Student: The target is a DUF3240 family protein from Azohydromonas: MATTVCLTLLVPTPVQQRVIDFLLAQDAAQVEFSMHAVAARGPLVRMQLDEERVLGFAARTEVKLLLPQPVCEALLPPLRALLAGCDGGFWITPVQRFEAFDATAAAAAGAA

The starting design is a 76-residue minibinder: SGWKQATLTVDLYIRDDDPDRAYSRALREMRRIRRAIKRAARDYDVYIVGLLQLLGVDERNVYHYRLTFYIPYRRR

This is the structural model for those sequences.
Amino acid sequence: MATTVCLTLLVPTPVQQRVIDFLLAQDAAQVEFSMHAVAARGPLVRMQLDEERVLGFAARTEVKLLLPQPVCEALLPPLRALLAGCDGGFWITPVQRFEAFDATAAAAAGAA
Amino acid sequence: SGWKQATLTVDLYIRDDDPDRAYSRALREMRRIRRAIKRAARDYDVYIVGLLQLLGVDERNVYHYRLTFYIPYRRR
Repeated sequence: MATTVCLTLLVPTPVQQRVIDFLLAQDAAQVEFSMHAVAARGPLVRMQLDEERVLGFAARTEVKLLLPQPVCEALLPPLRALLAGCDGGFWITPVQRFEAFDATAAAAAGAA
Repeated sequence: SGWKQATLTVDLYIRDDDPDRAYSRALREMRRIRRAIKRAARDYDVYIVGLLQLLGVDERNVYHYRLTFYIPYRRR
């Protein structure tokens, strides 16, 4: 089985539905994902609201995906196209160990 | 690493008066092609990433969808 990685996307919140629709079109057995709101600062984001400029943080959405490494690599070209022009970015971290609490879910998550 | 990647592009032309039904029909074709790729690649470990793009609609409601498949594979 291929090595699991975590792909994290930092995207403008209005863009998140575009990402969700793309991910839902994939084979569900290949893509585990979750998302949450974050306060972000740094060169990846542009503060667009006066409140953000005063507080020093931009409101964004992080999307985290657990993927076999070859799937992660194959997802990047279409994701770059989908997110062209958006501020934000992505990073990839290794997953040393991944297990589902339910053994039947673990078998599905490991299927290629 | 042992992984290679194939890419397959398919252009679909779907006439439908209902844009949501045209989209659903395109997704159904995407799933059908995904299954065919898995069958053809039985001797390989294979993953399939799909991208569905609407490139245009003409005045007769013919939807031009482009499916792109990114297919990492490795001999089992």

Where do they meet?

Tutor: The binder's second strand makes backbone hydrogen bonds from I48 to target Q30 and from G50 to target Q26. Its side chains Y47, V49 and L51 face a largely nonpolar surface that includes target F22, V71, L75 and P78. Binder W3, Y70 and P72 lie against the target helix containing P70, and binder K38 forms a salt bridge with target D27. All structures and outcomes here are computed rather than measured, so each verdict on binding is a prediction from a modeled interface.

Student: Each step starts from the best design so far, the incumbent. What does Y47Q do to the binder?

Tutor: It makes binding far less likely, by the model. The tyrosine rests against target A2, Q30, P68, P70 and V71, and with glutamine the binder has no reliable placement. A flexible polar side chain probably cannot replace a broad ring against prolines and valine.

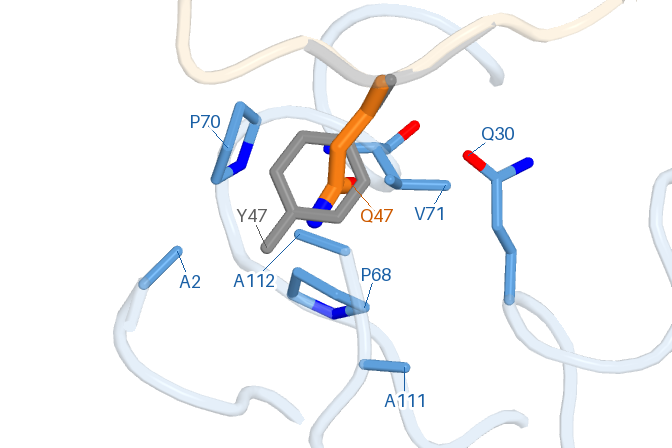
Y47Q is overlaid on the earlier pose, with the old side chain gray, the new one orange, and target residues including P68, P70 and V71 blue. The close-ups each come from a single predicted structure, whose polar contacts are dashed; the discussion ignores those that don't recur across predictions.

Student: What about Y47V+V49L+Y70W, on the second and third strands?

Tutor: The model finds this far less likely to bind. Besides removing the ring at 47, it alters V49, which sits on target A74 and L75, and Y70, which sits on target P78. No dependable complex emerges, and the changes cannot be judged separately here.

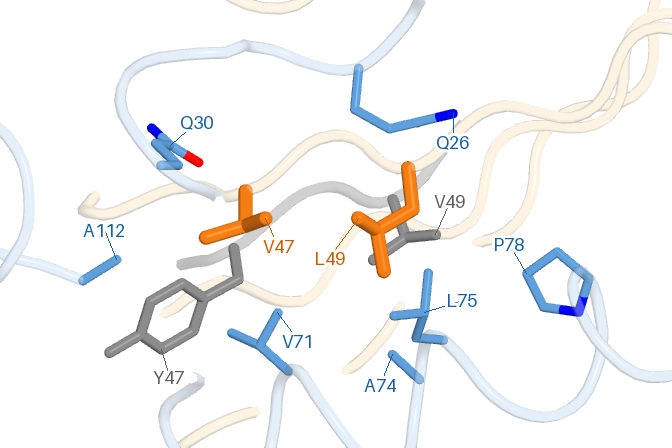
Y47V and V49L are shown near target Q30, V71, A74 and L75.

Student: And W3E+Y47A+Y70W?

Tutor: Binding is again predicted to be far less likely. Binder W3, in a loop, covers target A2 and P70, so this step strips away aromatic rings that share that proline. That may explain the loss, but the new arrangement is too uncertain to read.

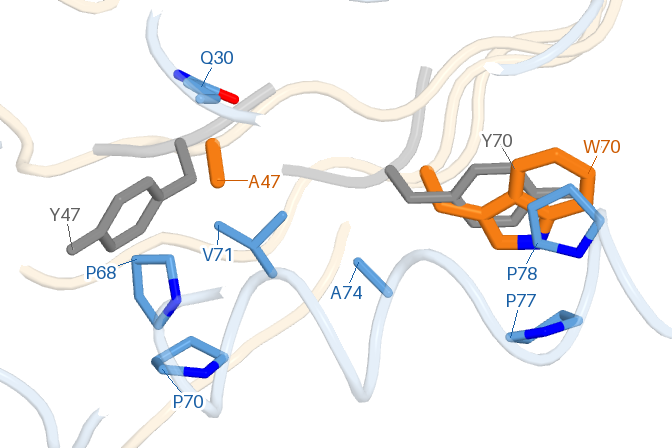
Y47A and Y70W appear with target P68, P70, A74 and P78.

Student: How does R34L fare, in the binder's helix?

Tutor: It is less likely to bind, by the model. The arginine hydrogen-bonds to the backbone of target A25 and leans on target D27. Leucine's side chain cannot make that bond, though without a trustworthy pose the cause stays open.

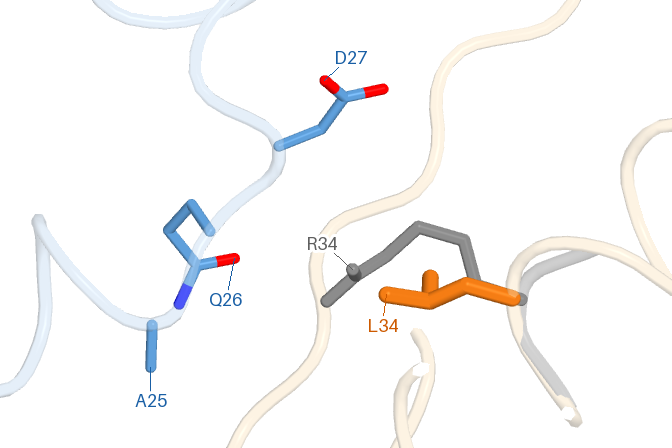
R34L is laid onto the earlier pose beside target A25, Q26 and D27.

Student: What comes of Y47L+I48S+P72Y?

Tutor: A design the model considers far less likely to bind, and cannot place with confidence. It gives up the ring at 47, a strand-favoring residue at 48, and the compact proline against target P70 and A74. Any of these could matter.

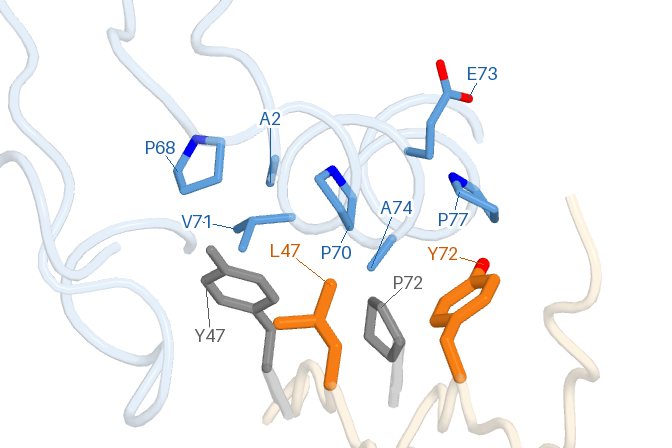
Y47L and P72Y are drawn with target P68, P70, V71 and A74.

Student: What does I48V do by itself?

Tutor: It makes binding more likely, by the model, and becomes the incumbent. The backbone hydrogen bond to target Q30 persists, while binder Y47 loses touch with target A2. Valine is smaller but still beta-branched, which suits a strand. The contacts do not explain the gain.

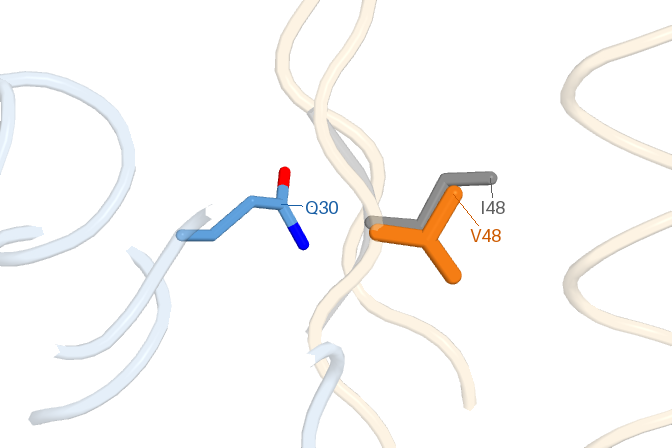
I48V is shown beside target Q30.

Student: On that background, what about R34Y+G50Q+R74W?

Tutor: The prediction is that it is less likely to bind. Y34 hydrogen-bonds to target D27 instead of A25, and Q50 keeps the backbone bond to target Q26. Where R74 only grazes target M1 and A2, W74 lies on target A2, P68 and P70.

The binder also shifts. Its Y47 leaves target P68 and P70 for V31 and the backbone of D27, its W3 reaches target E73, and its M30 leaves target A25. The new contacts may not repay the displaced ones.

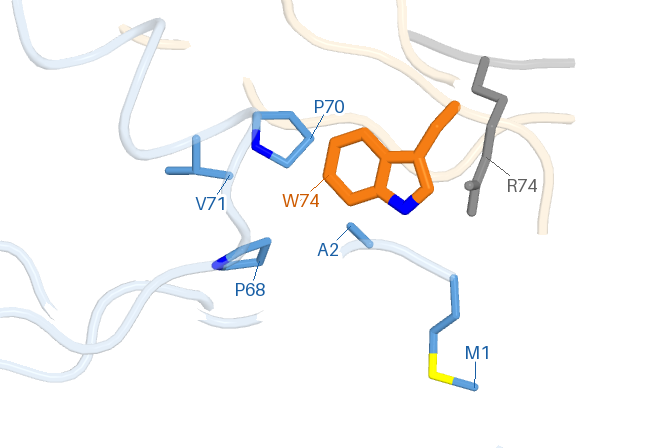
R74W is drawn with target M1, A2, P68 and P70.

Student: How about Q5E+L51M+Y70V, one change in each strand?

Tutor: By the model, it is far less likely to bind. Binder Q5 only brushes target A74, but L51 sits against target F22 and P78, and Y70 meets that same proline. Poorer packing there is plausible, although the variant gives no credible pose to check.

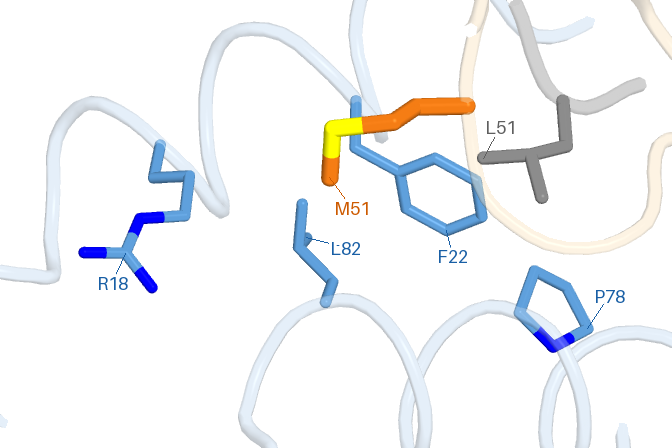
L51M is overlaid on the earlier pose near target R18, F22, P78 and L82.

Student: And L55E, farther along the second strand?

Tutor: It is about as likely to bind, by the model, so the incumbent stays. Neither leucine nor glutamate makes lasting contact with the target, which probably explains why the charge is tolerated.

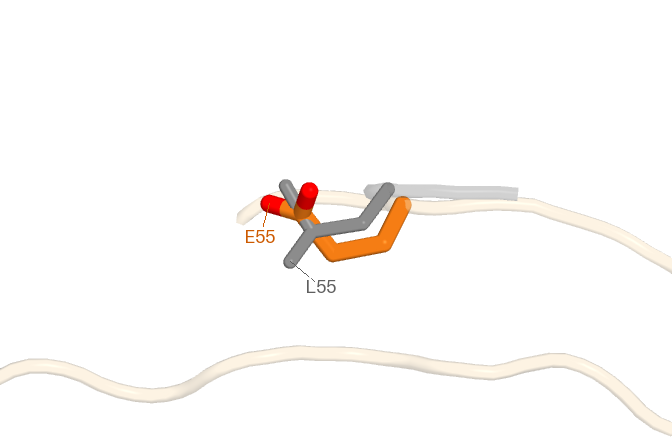
L55E is shown with no target residue near enough to draw.

Student: What happens with L51F?

Tutor: The model rates it more likely to bind, and it is carried forward with I48V. Phenylalanine keeps leucine's contacts with target F22 and P78 and extends to A81. The larger, flat side chain seems to fill this nonpolar patch between the target's helices more fully.

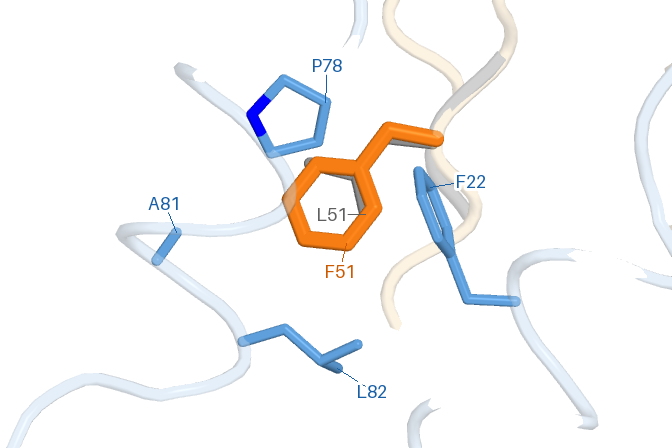
L51F appears among target F22, P78, A81 and L82.

Student: What about Q5M+Y23R+R34M?

Tutor: This is predicted to be more likely to bind, and all three changes join the incumbent. On the first strand, M5 settles against target E73 and A74, where glutamine only skims A74. In the helix, R23 lightly touches target D21, whereas Y23 has no steady partner. M34 gives up the hydrogen bond to target A25 and just grazes Q26 and D27.

Added packing at 5 and a positive charge near an aspartate could each help, but no variant separates them.

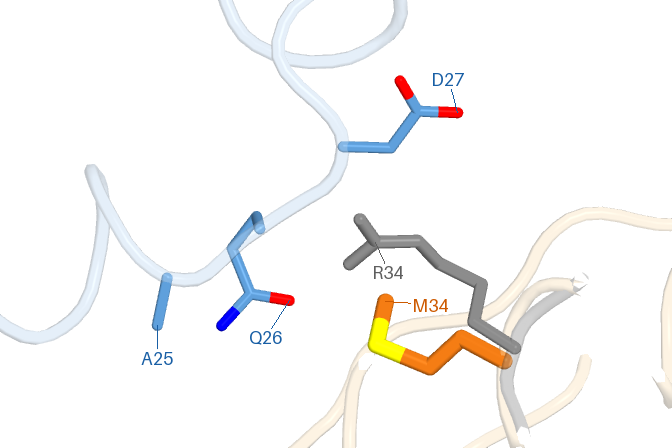
R34M is shown beside target A25, Q26 and D27.

Student: How does P72K do, on the third strand?

Tutor: Binding becomes less likely, by the model. Proline rests on target P70 and A74. Lysine keeps the P70 contact and forms a salt bridge with target E73, but it leaves A74, and binder M5 loses its hold on E73. The ion pair apparently does not make up for the lost packing.

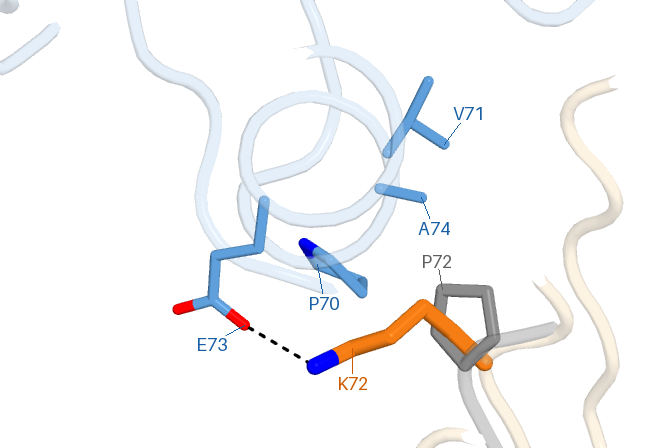
P72K is drawn with target P70, V71, E73 and A74.

Student: And R23L+M34V+F51M?

Tutor: That combination is far less likely to bind, the model says. Binder positions 23 and 34 lose their light touches on target D21, Q26 and D27. In the incumbent, F51 spans target F22, P78, A81 and now L82, while M51 reaches only P78. Losing the ring is a likely contributor, though it is not isolated.

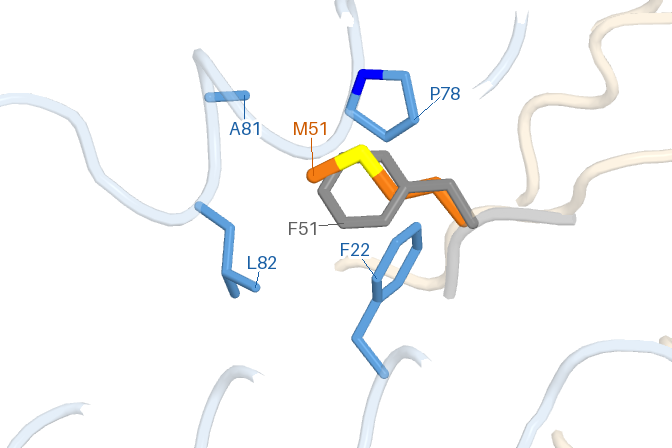
F51M appears with target F22, P78, A81 and L82.

Student: What does Y70R do?

Tutor: It leaves the design far less likely to bind, by the model. The incumbent's tyrosine lies across target A74, P77 and P78, and the arginine variant finds no convincing placement. Alanine and prolines probably suit an aromatic face better, and they offer nothing to balance a charge.

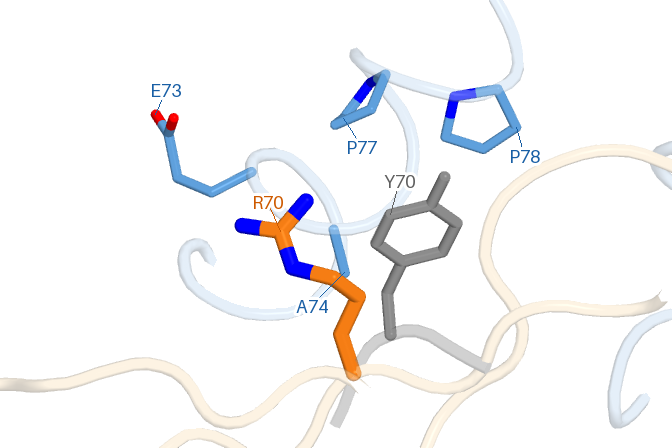
Y70R is laid onto the earlier pose near target E73, A74, P77 and P78.

Student: And Y70A, at the same position?

Tutor: Here too the model makes binding far less likely, with the pose unresolved. Alanine is uncharged but too short to cover the same patch, which suggests that the missing ring is itself costly.

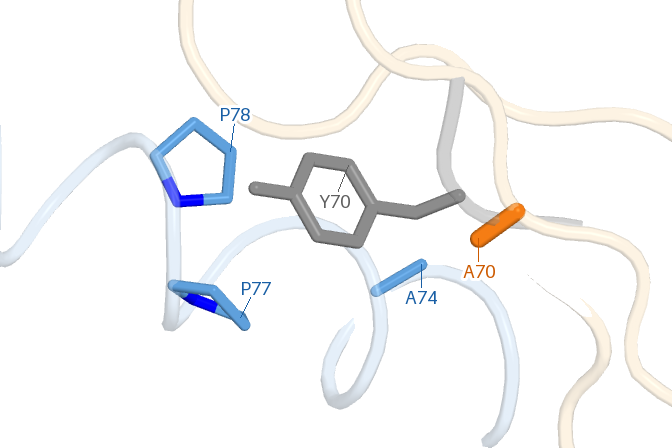
Y70A is overlaid on the earlier pose beside target A74, P77 and P78.

Student: What about R74E, near the binder's C-terminus?

Tutor: The predicted likelihood of binding is essentially unchanged, and the incumbent keeps R74. Arginine only skims target M1 and A2, and glutamate has no regular contact. The position seems too peripheral for a charge reversal to matter.

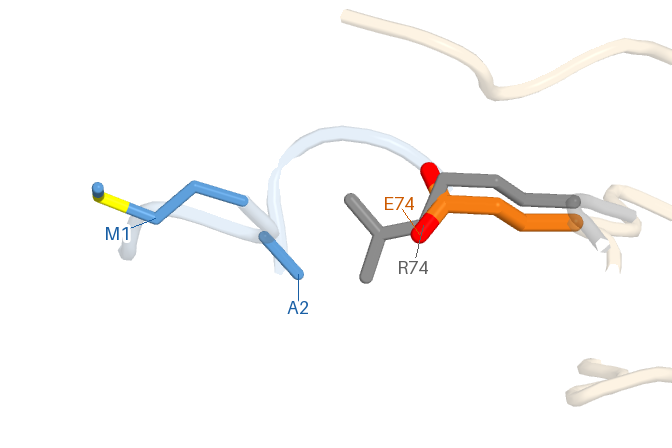
R74E is shown with target M1 and A2.

Student: How does V49L fare alone?

Tutor: It is far less likely to bind, according to the model. Valine fits against target A74 and L75. Leucine also reaches target Q26 and V71, while binder M5 loses contact with target E73. The extra bulk may wedge apart a close fit, so touching more residues need not mean packing better.

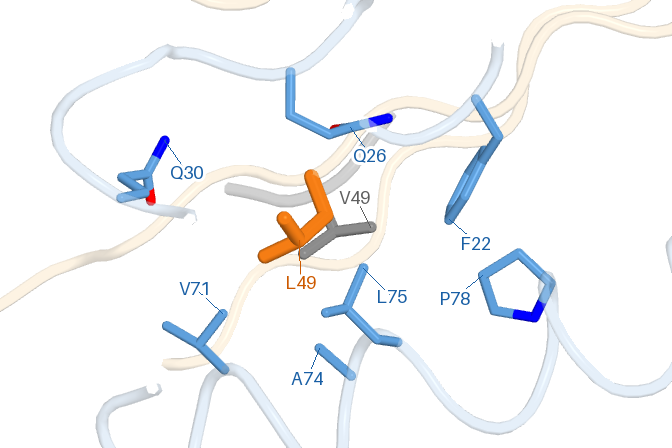
V49L is drawn among target Q26, V71, A74 and L75.

Student: And V49E?

Tutor: The model judges binding far less likely and settles on no reliable structure. Glutamate would put a charge against nonpolar target A74 and L75, where shedding its water is probably expensive.

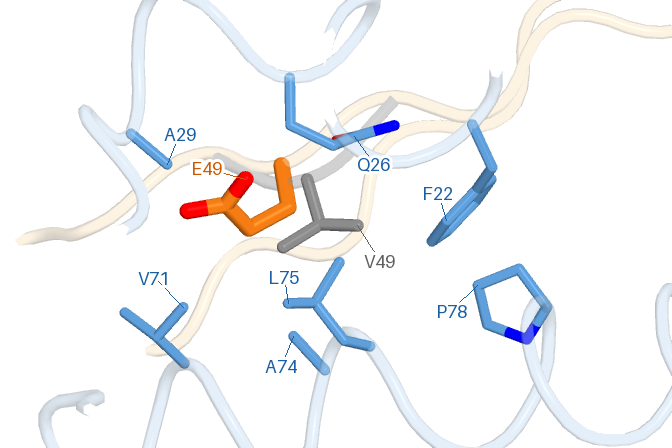
V49E appears near target F22, V71, A74 and L75.

Student: What does Y70V do on its own?

Tutor: That variant is far less likely to bind, by the model. Valine keeps the contact with target A74 but loses P77 and P78. Elsewhere, binder F51 leaves target A81, while binder Y47 regains target A2. Together with the arginine and alanine results, this suggests that position 70 needs a side chain broad enough to cover the prolines, and that being nonpolar is not enough.

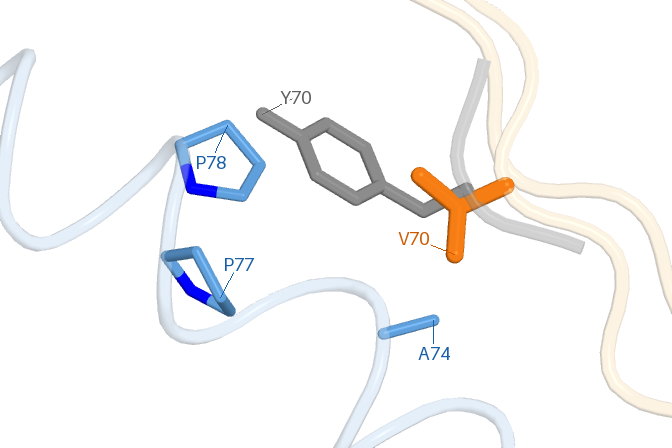
Y70V is shown beside target A74, P77 and P78.

Student: Which design comes out best overall?

Tutor: The one carrying Q5M+Y23R+R34M+I48V+L51F. By the model it is far more likely to bind than the start, and its interface is predicted with confidence.

Its sequence is: SGWKMATLTVDLYIRDDDPDRARSRALREMRRIMRAIKRAARDYDVYVVGFLQLLGVDERNVYHYRLTFYIPYRRR

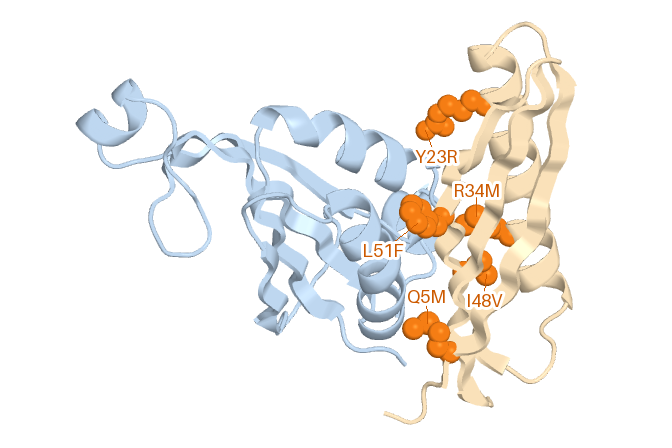
The final complex is shown with the target pale blue, the binder pale orange, and side chains that differ from the start as orange spheres.

Student: So what does this target want from a binder?

Tutor: The predictions favor a strand whose backbone bonds to target Q30 and Q26, with valine preferred over isoleucine at binder position 48. They favor a small valine at 49 against target A74 and L75, with aromatic rings around it: Y47 on target P68, P70 and V71, F51 on target F22, P78, A81 and L82, and Y70 on target A74, P77 and P78.

At the rim, the best design keeps W3, P72 and the salt bridge from K38 to target D27, while its M5, R23 and M34 are supported only as a group. Binder positions 55 and 74 tolerate glutamate. The predictions argue against removing the central rings, adding bulk or charge at 49, and trading the packing of P72 for a salt bridge.